# Shaping a minibinder against a Campylobacter single-stranded DNA-binding protein

The target was the single-stranded DNA-binding protein of Campylobacter, which coats exposed DNA strands during replication and repair. The site combined a surface of strands and loops, rich in aromatic, polar and basic side chains, with the acidic C-terminal tail and its hydrophobic tip.

Target sequence: MFNQIQVIGHLTKDVELRYLPSGTVVAKSSIASNHKTRANDGSIHEETCFLDFSIFGRMAEIANQYLSKGSKVLVVGRLVQNNWTDSNGNNRTNYFIRVDSIKFLDPKQEPKEEVAQATQKKPEAPKVAQTATKNTTSVNQINDDEVEDLPF

The binder was a 93-residue miniprotein that met this site with four strands, a loop and two helices.

Starting sequence: GHSRLRPLEIVVEGNELFTVYELTHDGRSFEVDMLIEYDPETDDPANVYINVGPTEDPALQRRLQEDLEEWVEESPAFMRRQRRRYLELKAAQ

A model of the two together, with the target as the first chain:
């Protein structure tokens, strides 16, 4: 199956960086892509598409270093759909781009060395502490009924 | 061929449930990270992020990544179990 989306636009917010316990890095932000058309009376009609995106791995760190709100980028990836039923019983759908590649389209950028909010503390992997009687390991007790069988 | 997803490590931080899984597929093991973000007011899931860890076979890695994302999308019971676990662990902190 083929699923690819390409969007040129501007970040709507600073990159939010997360470190996963495995050491994997994920960067999250959103892109706004505008399209303007001119009507016969000279008025301008503007359409804006907003999509969240996520980037994993080394590219996530690079995006965090160089991008901020308003940065112009080309994003290429897959369109991913999340579905759920909210607490009111309504079906909800969210789409985001799982990024395969990103190109920075601003002419020049300096790396952000001191943007504190784009940096999350590196999460320490949960420590398995067996020295004291603790009911909580870094994992709560996991048994076989927590295993999911997958159809693939 | 059947695959299995077994949780290895579960962490709740703020409004986020993070789980490290072992994915077993055709006798091979893969590390999978899943991060679920919850709305702080409703405790409904807002975003799900899944990453299948690196392997010698990038095409297989990509296939498993896509299949797992699709399965989660089609598995509301799984998501309800995750929300229950999130609420239990959040309350215990």
């Amino acid at each position: 199956m083929f699923n690819q989306i390409q969007v040129i636009g501007h970040l709507t917010k600073d990159v939010e960086l997360r470190y996963l316990p495995s050491g994997t890095v994920v960067a999250k932000s959103s892109i706004a892509s505008n399209h303007k058309t001119r009507a016969n009376d000279g008025s301008i009609h503007e359409e804006t598409c907003f999509l969240d995106f996520s980037i994993f791995g080394r590219m996530a760190e690079i995006a965090n270093q160089y991008l901020s709100k308003g940065s112009k980028v080309l994003v290429v990836g897959r369109l991913v759909q999340n579905n759920w039923t909210d607490s009111n019983g309504n079906n909800r759908t969210n789409y985001f781009i799982r990024v395969d590649s990103i190109k920075f389209l601003d002419p020049k950028q300096e790396p952000k060395e001191e943007v504190a909010q784009a940096t999350q503390k590196k999460p320490e992997a949960p420590k398995v502490a067996q020295t004291a009687t603790k009911n909580t390991t870094s994992v709560n007790q996991i048994n076989d009924d927590e295993v999911e069988d997958l159809p693939f | 061929g059947h695959s299995r997803l077994r949780p290895l490590e579960i962490v709740v931080e703020g409004n986020e449930l993070f789980t490290v899984y072992e994915l077993t597929h055709d006798g091979r093991s893969f590390e999978v990270d899943m991060l679920i973000e919850y709305d702080p007011e409703t405790d409904d899931p807002a975003n799900v992020y899944i990453n299948v860890g690196p392997t010698e076979d990038p095409a297989l890695q990509r296939r498993l990544q896509e299949d797992l994302e699709e399965w989660v999308e089609e598995s509301p019971a799984f998501m309800r179990r995750q929300r229950r676990r999130y609420l239990e662990l959040k309350a215990a902190q």

All structures and outcomes here were predicted by computer, and binding was never measured. Each round tested one substitution in the parent, meaning the best design up to that point.

## Round 1: F78->Y

F78->Y, in the binder's second helix, left the prediction essentially unchanged. Both rings rested against E148 in the target's tail, and the added hydroxyl found no new partner. The parent kept F78.

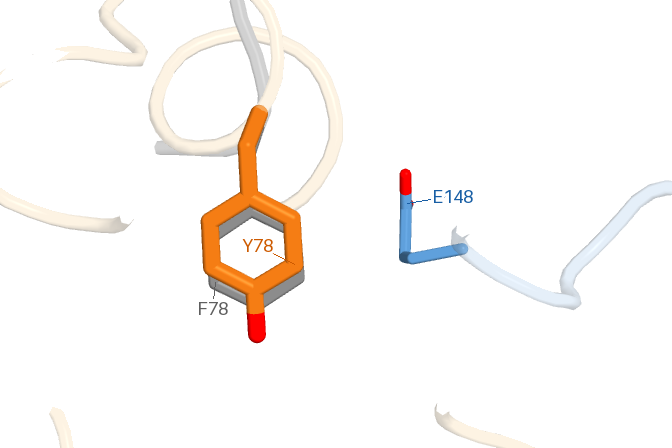
F78->Y beside target E148, with the old side chain in gray, the new one in orange and the target in blue. Here and below, any dashes link polar atoms that lie close in one sampled model; only those that persist from model to model count as bonds in the text.

## Round 2: L5->H

In the first strand, L5->H came out level with the parent and was set aside. Leucine had lain against target L150 while its backbone hydrogen-bonded to that of target E148. Histidine could not be placed reliably, so its contacts offered no explanation.

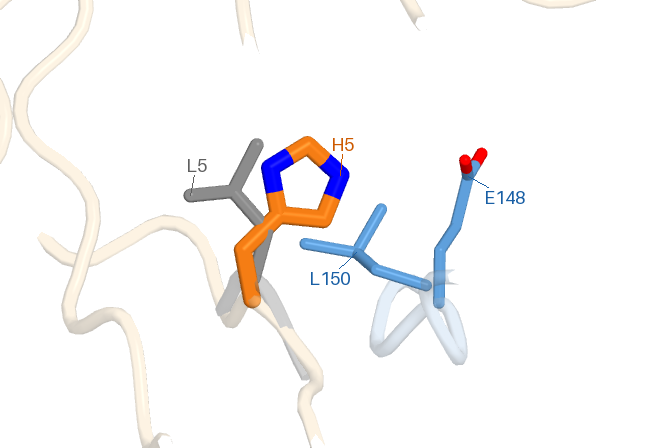
L5->H with target E148 and L150.

## Round 3: E9->S

The calculation was indifferent to E9->S, also in the first strand. Glutamate had only grazed target P21, P126, V139 and I142, so there was probably little to lose. The position of the serine was uncertain, and E9 stayed.

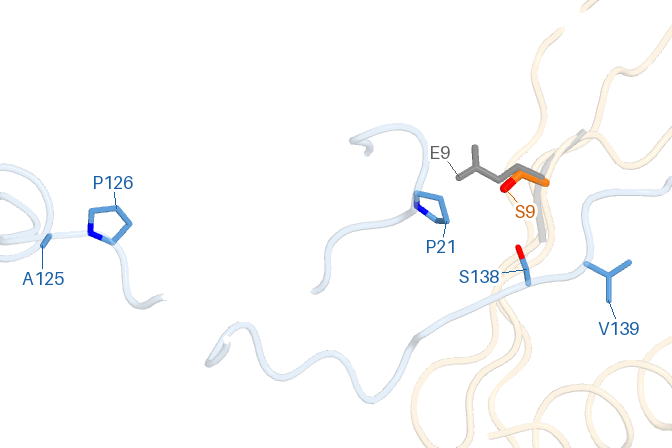
E9->S among target P21, P126, S138 and V139.

## Round 4: D67->L

D67->L, in the first helix, made no appreciable difference to the modelled interface. Either side chain touched the target's terminal F152, and binder H25 also settled against that residue in the variant. Leucine is ordinarily a better neighbor for an aromatic ring than aspartate, but no advantage emerged and D67 was retained.

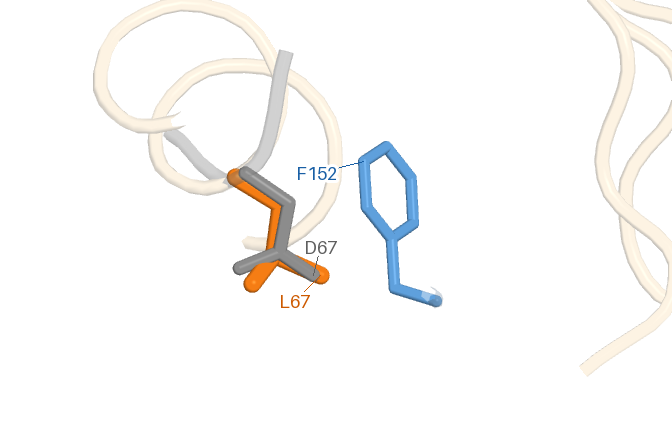
D67->L next to target F152.

## Round 5: Y49->N

With Y49->N in the fourth strand, the design tied with the parent. Tyrosine had spanned target K28, S54 and F96, whereas asparagine hydrogen-bonded to S54 and touched F56 and F96. The polar bond may have offset the loss of the ring. Y49 remained.

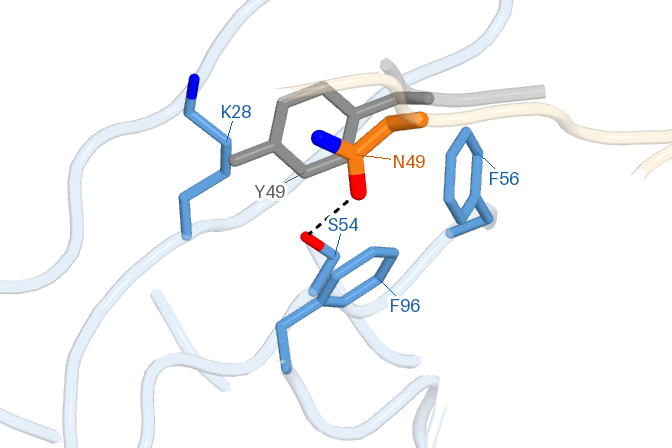
Y49->N with target K28, S54, F56 and F96.

## Round 6: F18->M

F18->M, in the second strand, was strongly favored by the calculation and was carried forward. Methionine covered the same target residues as phenylalanine, L20 and P21, while elsewhere the backbone of binder V48 gained a hydrogen bond to target N82. A flexible chain may have fitted this hydrophobic patch better than a rigid ring, letting the binder settle differently. The contacts alone did not account for so large a gain.

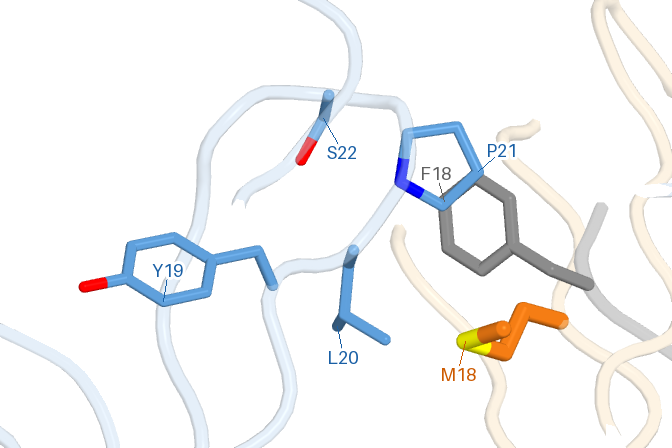
F18->M beside target Y19, L20, P21 and S22.

## Round 7: R62->Y

The modelled interface deteriorated with R62->Y in the first helix. Arginine had formed a salt bridge with target D100, despite lying near the like charge of target R78. Tyrosine merely brushed R78. Losing the bridge probably cost more than was saved by easing the repulsion, and R62 was kept.

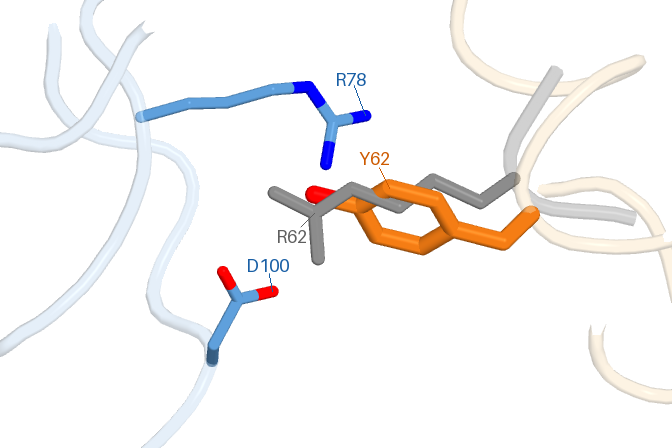
R62->Y with target R78 and D100.

## Round 8: E9->I

E9->I came out neither ahead nor behind and was not adopted. In this parent, the first-strand glutamate leaned on target P21 and T136, while isoleucine scarcely reached P21. Contact with target I142 passed from binder P7 to R6. Binder E73 also stopped packing against target N83, and binder R85 lost its salt bridge to target E146, without evident net cost.

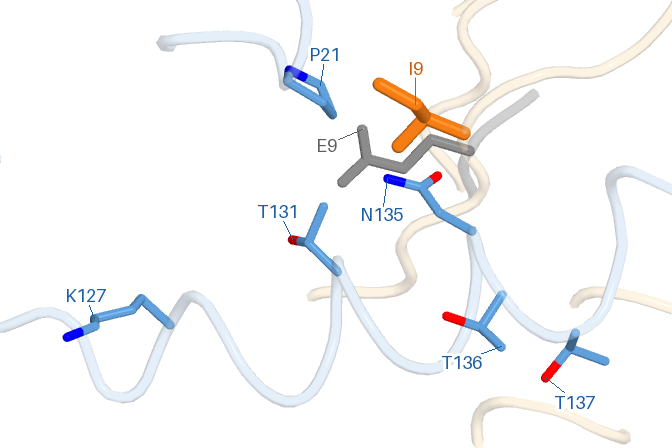
E9->I among target P21, N135, T136 and T137.

## Round 9: V11->E

V11->E, further along the first strand, came out behind in the prediction and was dropped. Valine had nestled against target P21, K134 and T136, of which glutamate kept only P21. The hydrogen bond from binder V48 to target N82 disappeared, as did the packing of binder E73 against target N83. A compact, strand-forming side chain appeared to suit this spot better than a long, charged one.

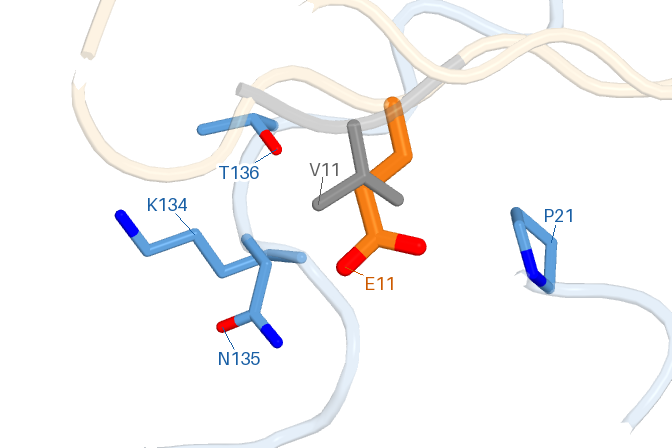
V11->E with target P21, K134, N135 and T136.

## Round 10: L5->E

The prediction hardly moved with L5->E, so leucine stayed. Glutamate preserved both the backbone pairing with target E148 and the contact with target L150. Binder G1 gained a backbone bond to target F152, and binder H2 and Y21 met target D149 and E148, respectively. In exchange, binder W71 left target E148 and binder R85 lost its bridge to target E146. These shifts along the tail seemed to cancel.

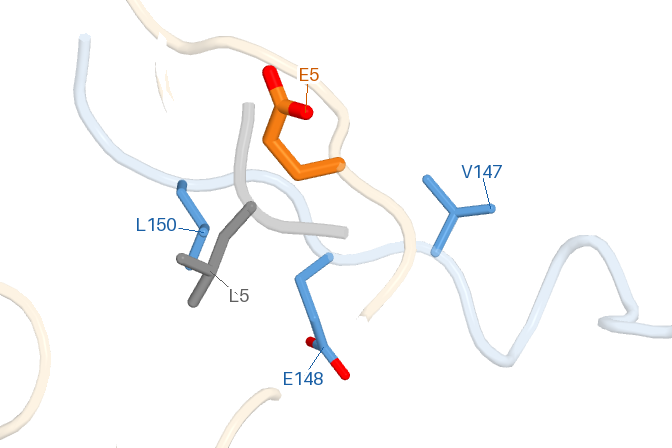
L5->E alongside target V147, E148 and L150.

## Round 11: E13->D

Shortening a first-strand side chain through E13->D had no clear effect in the calculation. Glutamate had made a salt bridge with target K134, whereas aspartate held no consistent contact with the target. The bridge thus appeared to contribute little. The parent retained E13.

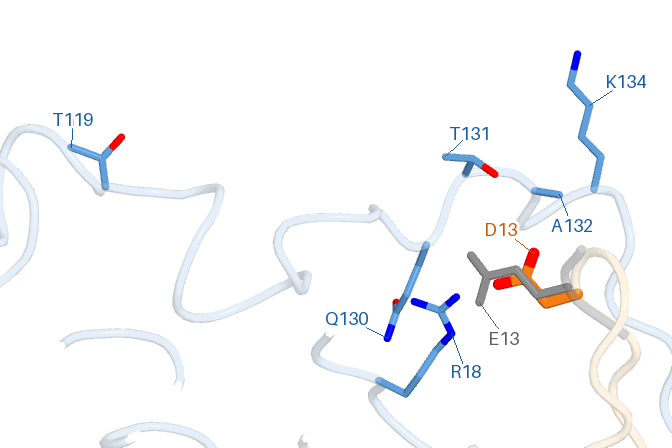
E13->D with target R18, T131, A132 and K134.

## Round 12: E73->N

The modelled interface improved with E73->N in the first helix, and this variant became the parent. Glutamate had hydrogen-bonded to target Q81 and N83 and rested on N83. Asparagine bonded to the backbone of both residues and lay against target N82 as well as N83. An amide can both donate and accept hydrogen bonds, which, with its shorter reach, plausibly matched this stretch of target backbone.

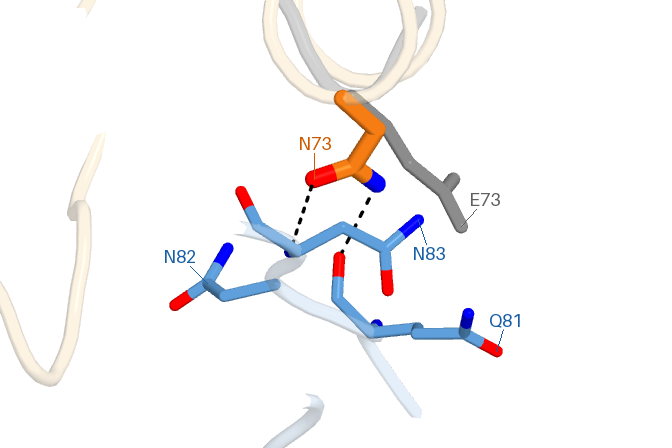
E73->N beside target Q81, N82 and N83.

## Round 13: W71->V

W71->V, in the same helix, was neither favored nor disfavored. Tryptophan had covered target E148, L150 and P151, while valine touched L150, P151 and F152. Binder H25 gained packing against target F152, and binder Q65 a hydrogen bond to target R98, perhaps making up for the missing ring. W71 stayed.

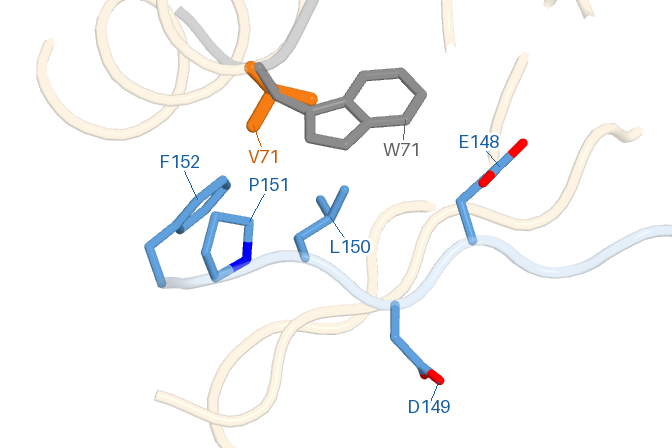
W71->V along the target's tail from E148 to F152.

## Round 14: V48->K

The fourth-strand substitution V48->K finished even with the parent and was not kept. Lysine preserved valine's backbone bond and packing with target N82, adding hydrogen bonds to N82 and the backbone of target N83. Binder E31 and A46 gained contacts with target S22 and N94, respectively, but binder E9 left target P21 and binder N47 lost its bond to target D52. The new bonds brought no net predicted benefit.

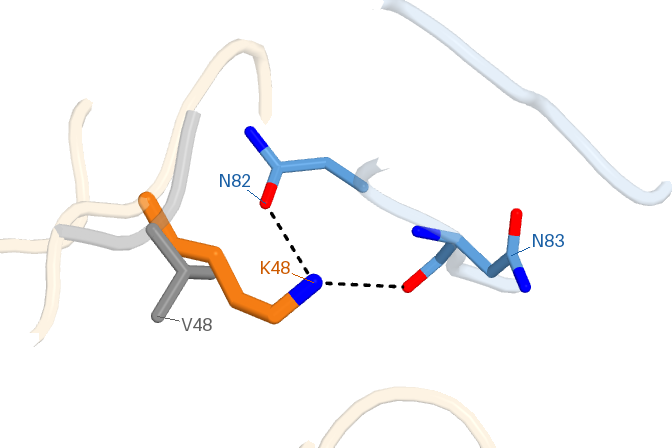
V48->K with target N82 and N83.

## Round 15: L5->A

L5->A left the modelled interface about as good as before, and the parent stood. Alanine gave up leucine's contact with target L150 but held the backbone pairing with target E148, while binder Y49 picked up target F56. Together with the histidine and glutamate variants, this suggested that the side chain at binder position 5 mattered little.

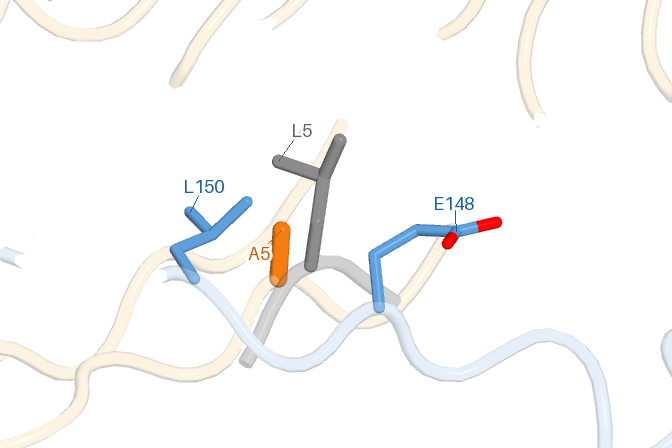
L5->A beside target E148 and L150.

## Round 16: V20->L

V20->L, in the second strand, came out ahead in the prediction and was carried forward. Like valine, leucine lay against target P21 and S22. Nearby, binder D33 traded a hydrogen bond to target T24 for one to the backbone of S22, and binder V11 lost touch with P21. The longer side chain may have seated this target loop more snugly, although its own partners were unchanged.

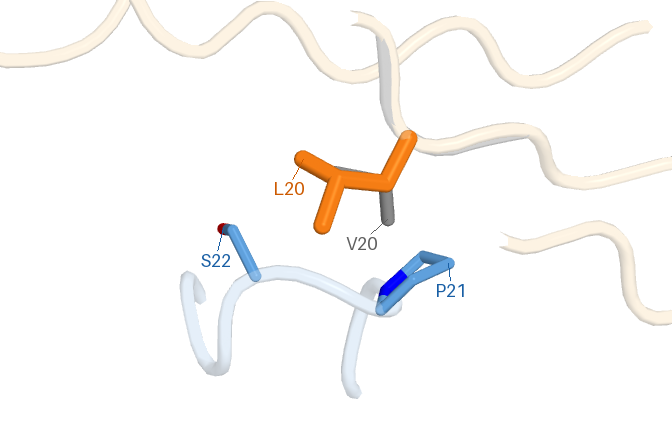
V20->L next to target P21 and S22.

## Round 17: E69->W

The calculation disfavored E69->W in the first helix, so E69 was retained. Tryptophan replaced a salt bridge to target R78 with packing against target V80, N82 and F96. Binder N47 switched its hydrogen bond from target D52 to N82, binder V48 lost its packing on N82, and binder D44 gained a bond to target S87. The added bulk apparently did not repay the lost charge pairing and the disturbance of the fourth strand.

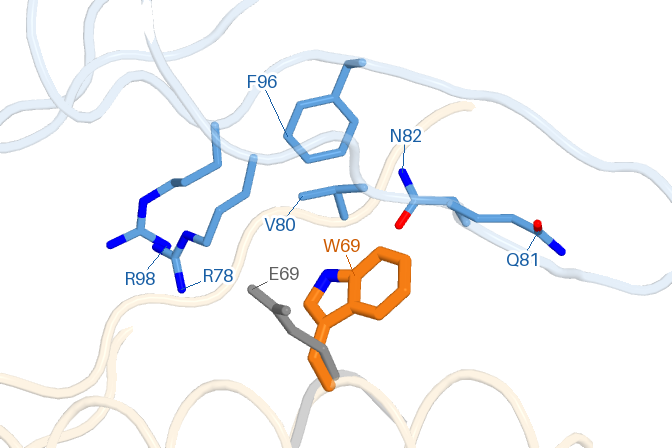
E69->W among target R78, V80, N82 and F96.

## The resulting design

The best design combined F18->M, E73->N and V20->L. It came out far ahead of the starting design, and its interface was predicted with confidence.

Final sequence: GHSRLRPLEIVVEGNELMTLYELTHDGRSFEVDMLIEYDPETDDPANVYINVGPTEDPALQRRLQEDLEEWVNESPAFMRRQRRRYLELKAAQ

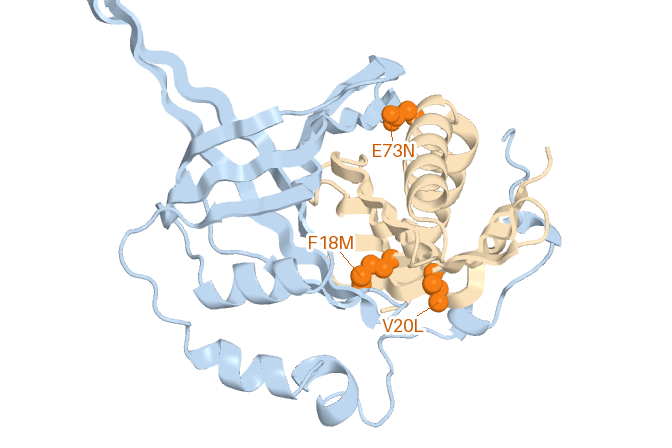
The whole final complex, with the target in pale blue, the binder in pale orange and the substituted side chains as orange spheres.

## What the predictions favored for this target

At the target's L20, P21 and S22 patch, the predictions favored flexible, nonaromatic hydrophobic side chains: methionine over phenylalanine at binder position 18, by a wide margin, and leucine over valine at position 20. Binder D33 supplied hydrogen bonds alongside them. Against target Q81 to N83, the short, neutral amide of binder N73 was preferred to glutamate.

In the model, the target's tail was held by backbone pairing with binder S3 and L5, by hydrophobic contacts from binder L64, L68 and W71, and by salt bridges from binder arginines. The fourth strand met the target's sheet through hydrogen bonds and packing. Binder positions 5, 9, 13, 48, 49, 67, 71 and 78 tolerated the substitutions tried but gained nothing from them.

The predictions argued against an acidic residue in place of binder V11, and against aromatic replacements for binder R62 and E69. Those charged residues had paired with target D100 and R78, respectively, although only the E69 bridge appeared in the final model. Overall, the calculation favored keeping those charges and matching side-chain shape and hydrogen bonding to the target at binder positions 18, 20 and 73.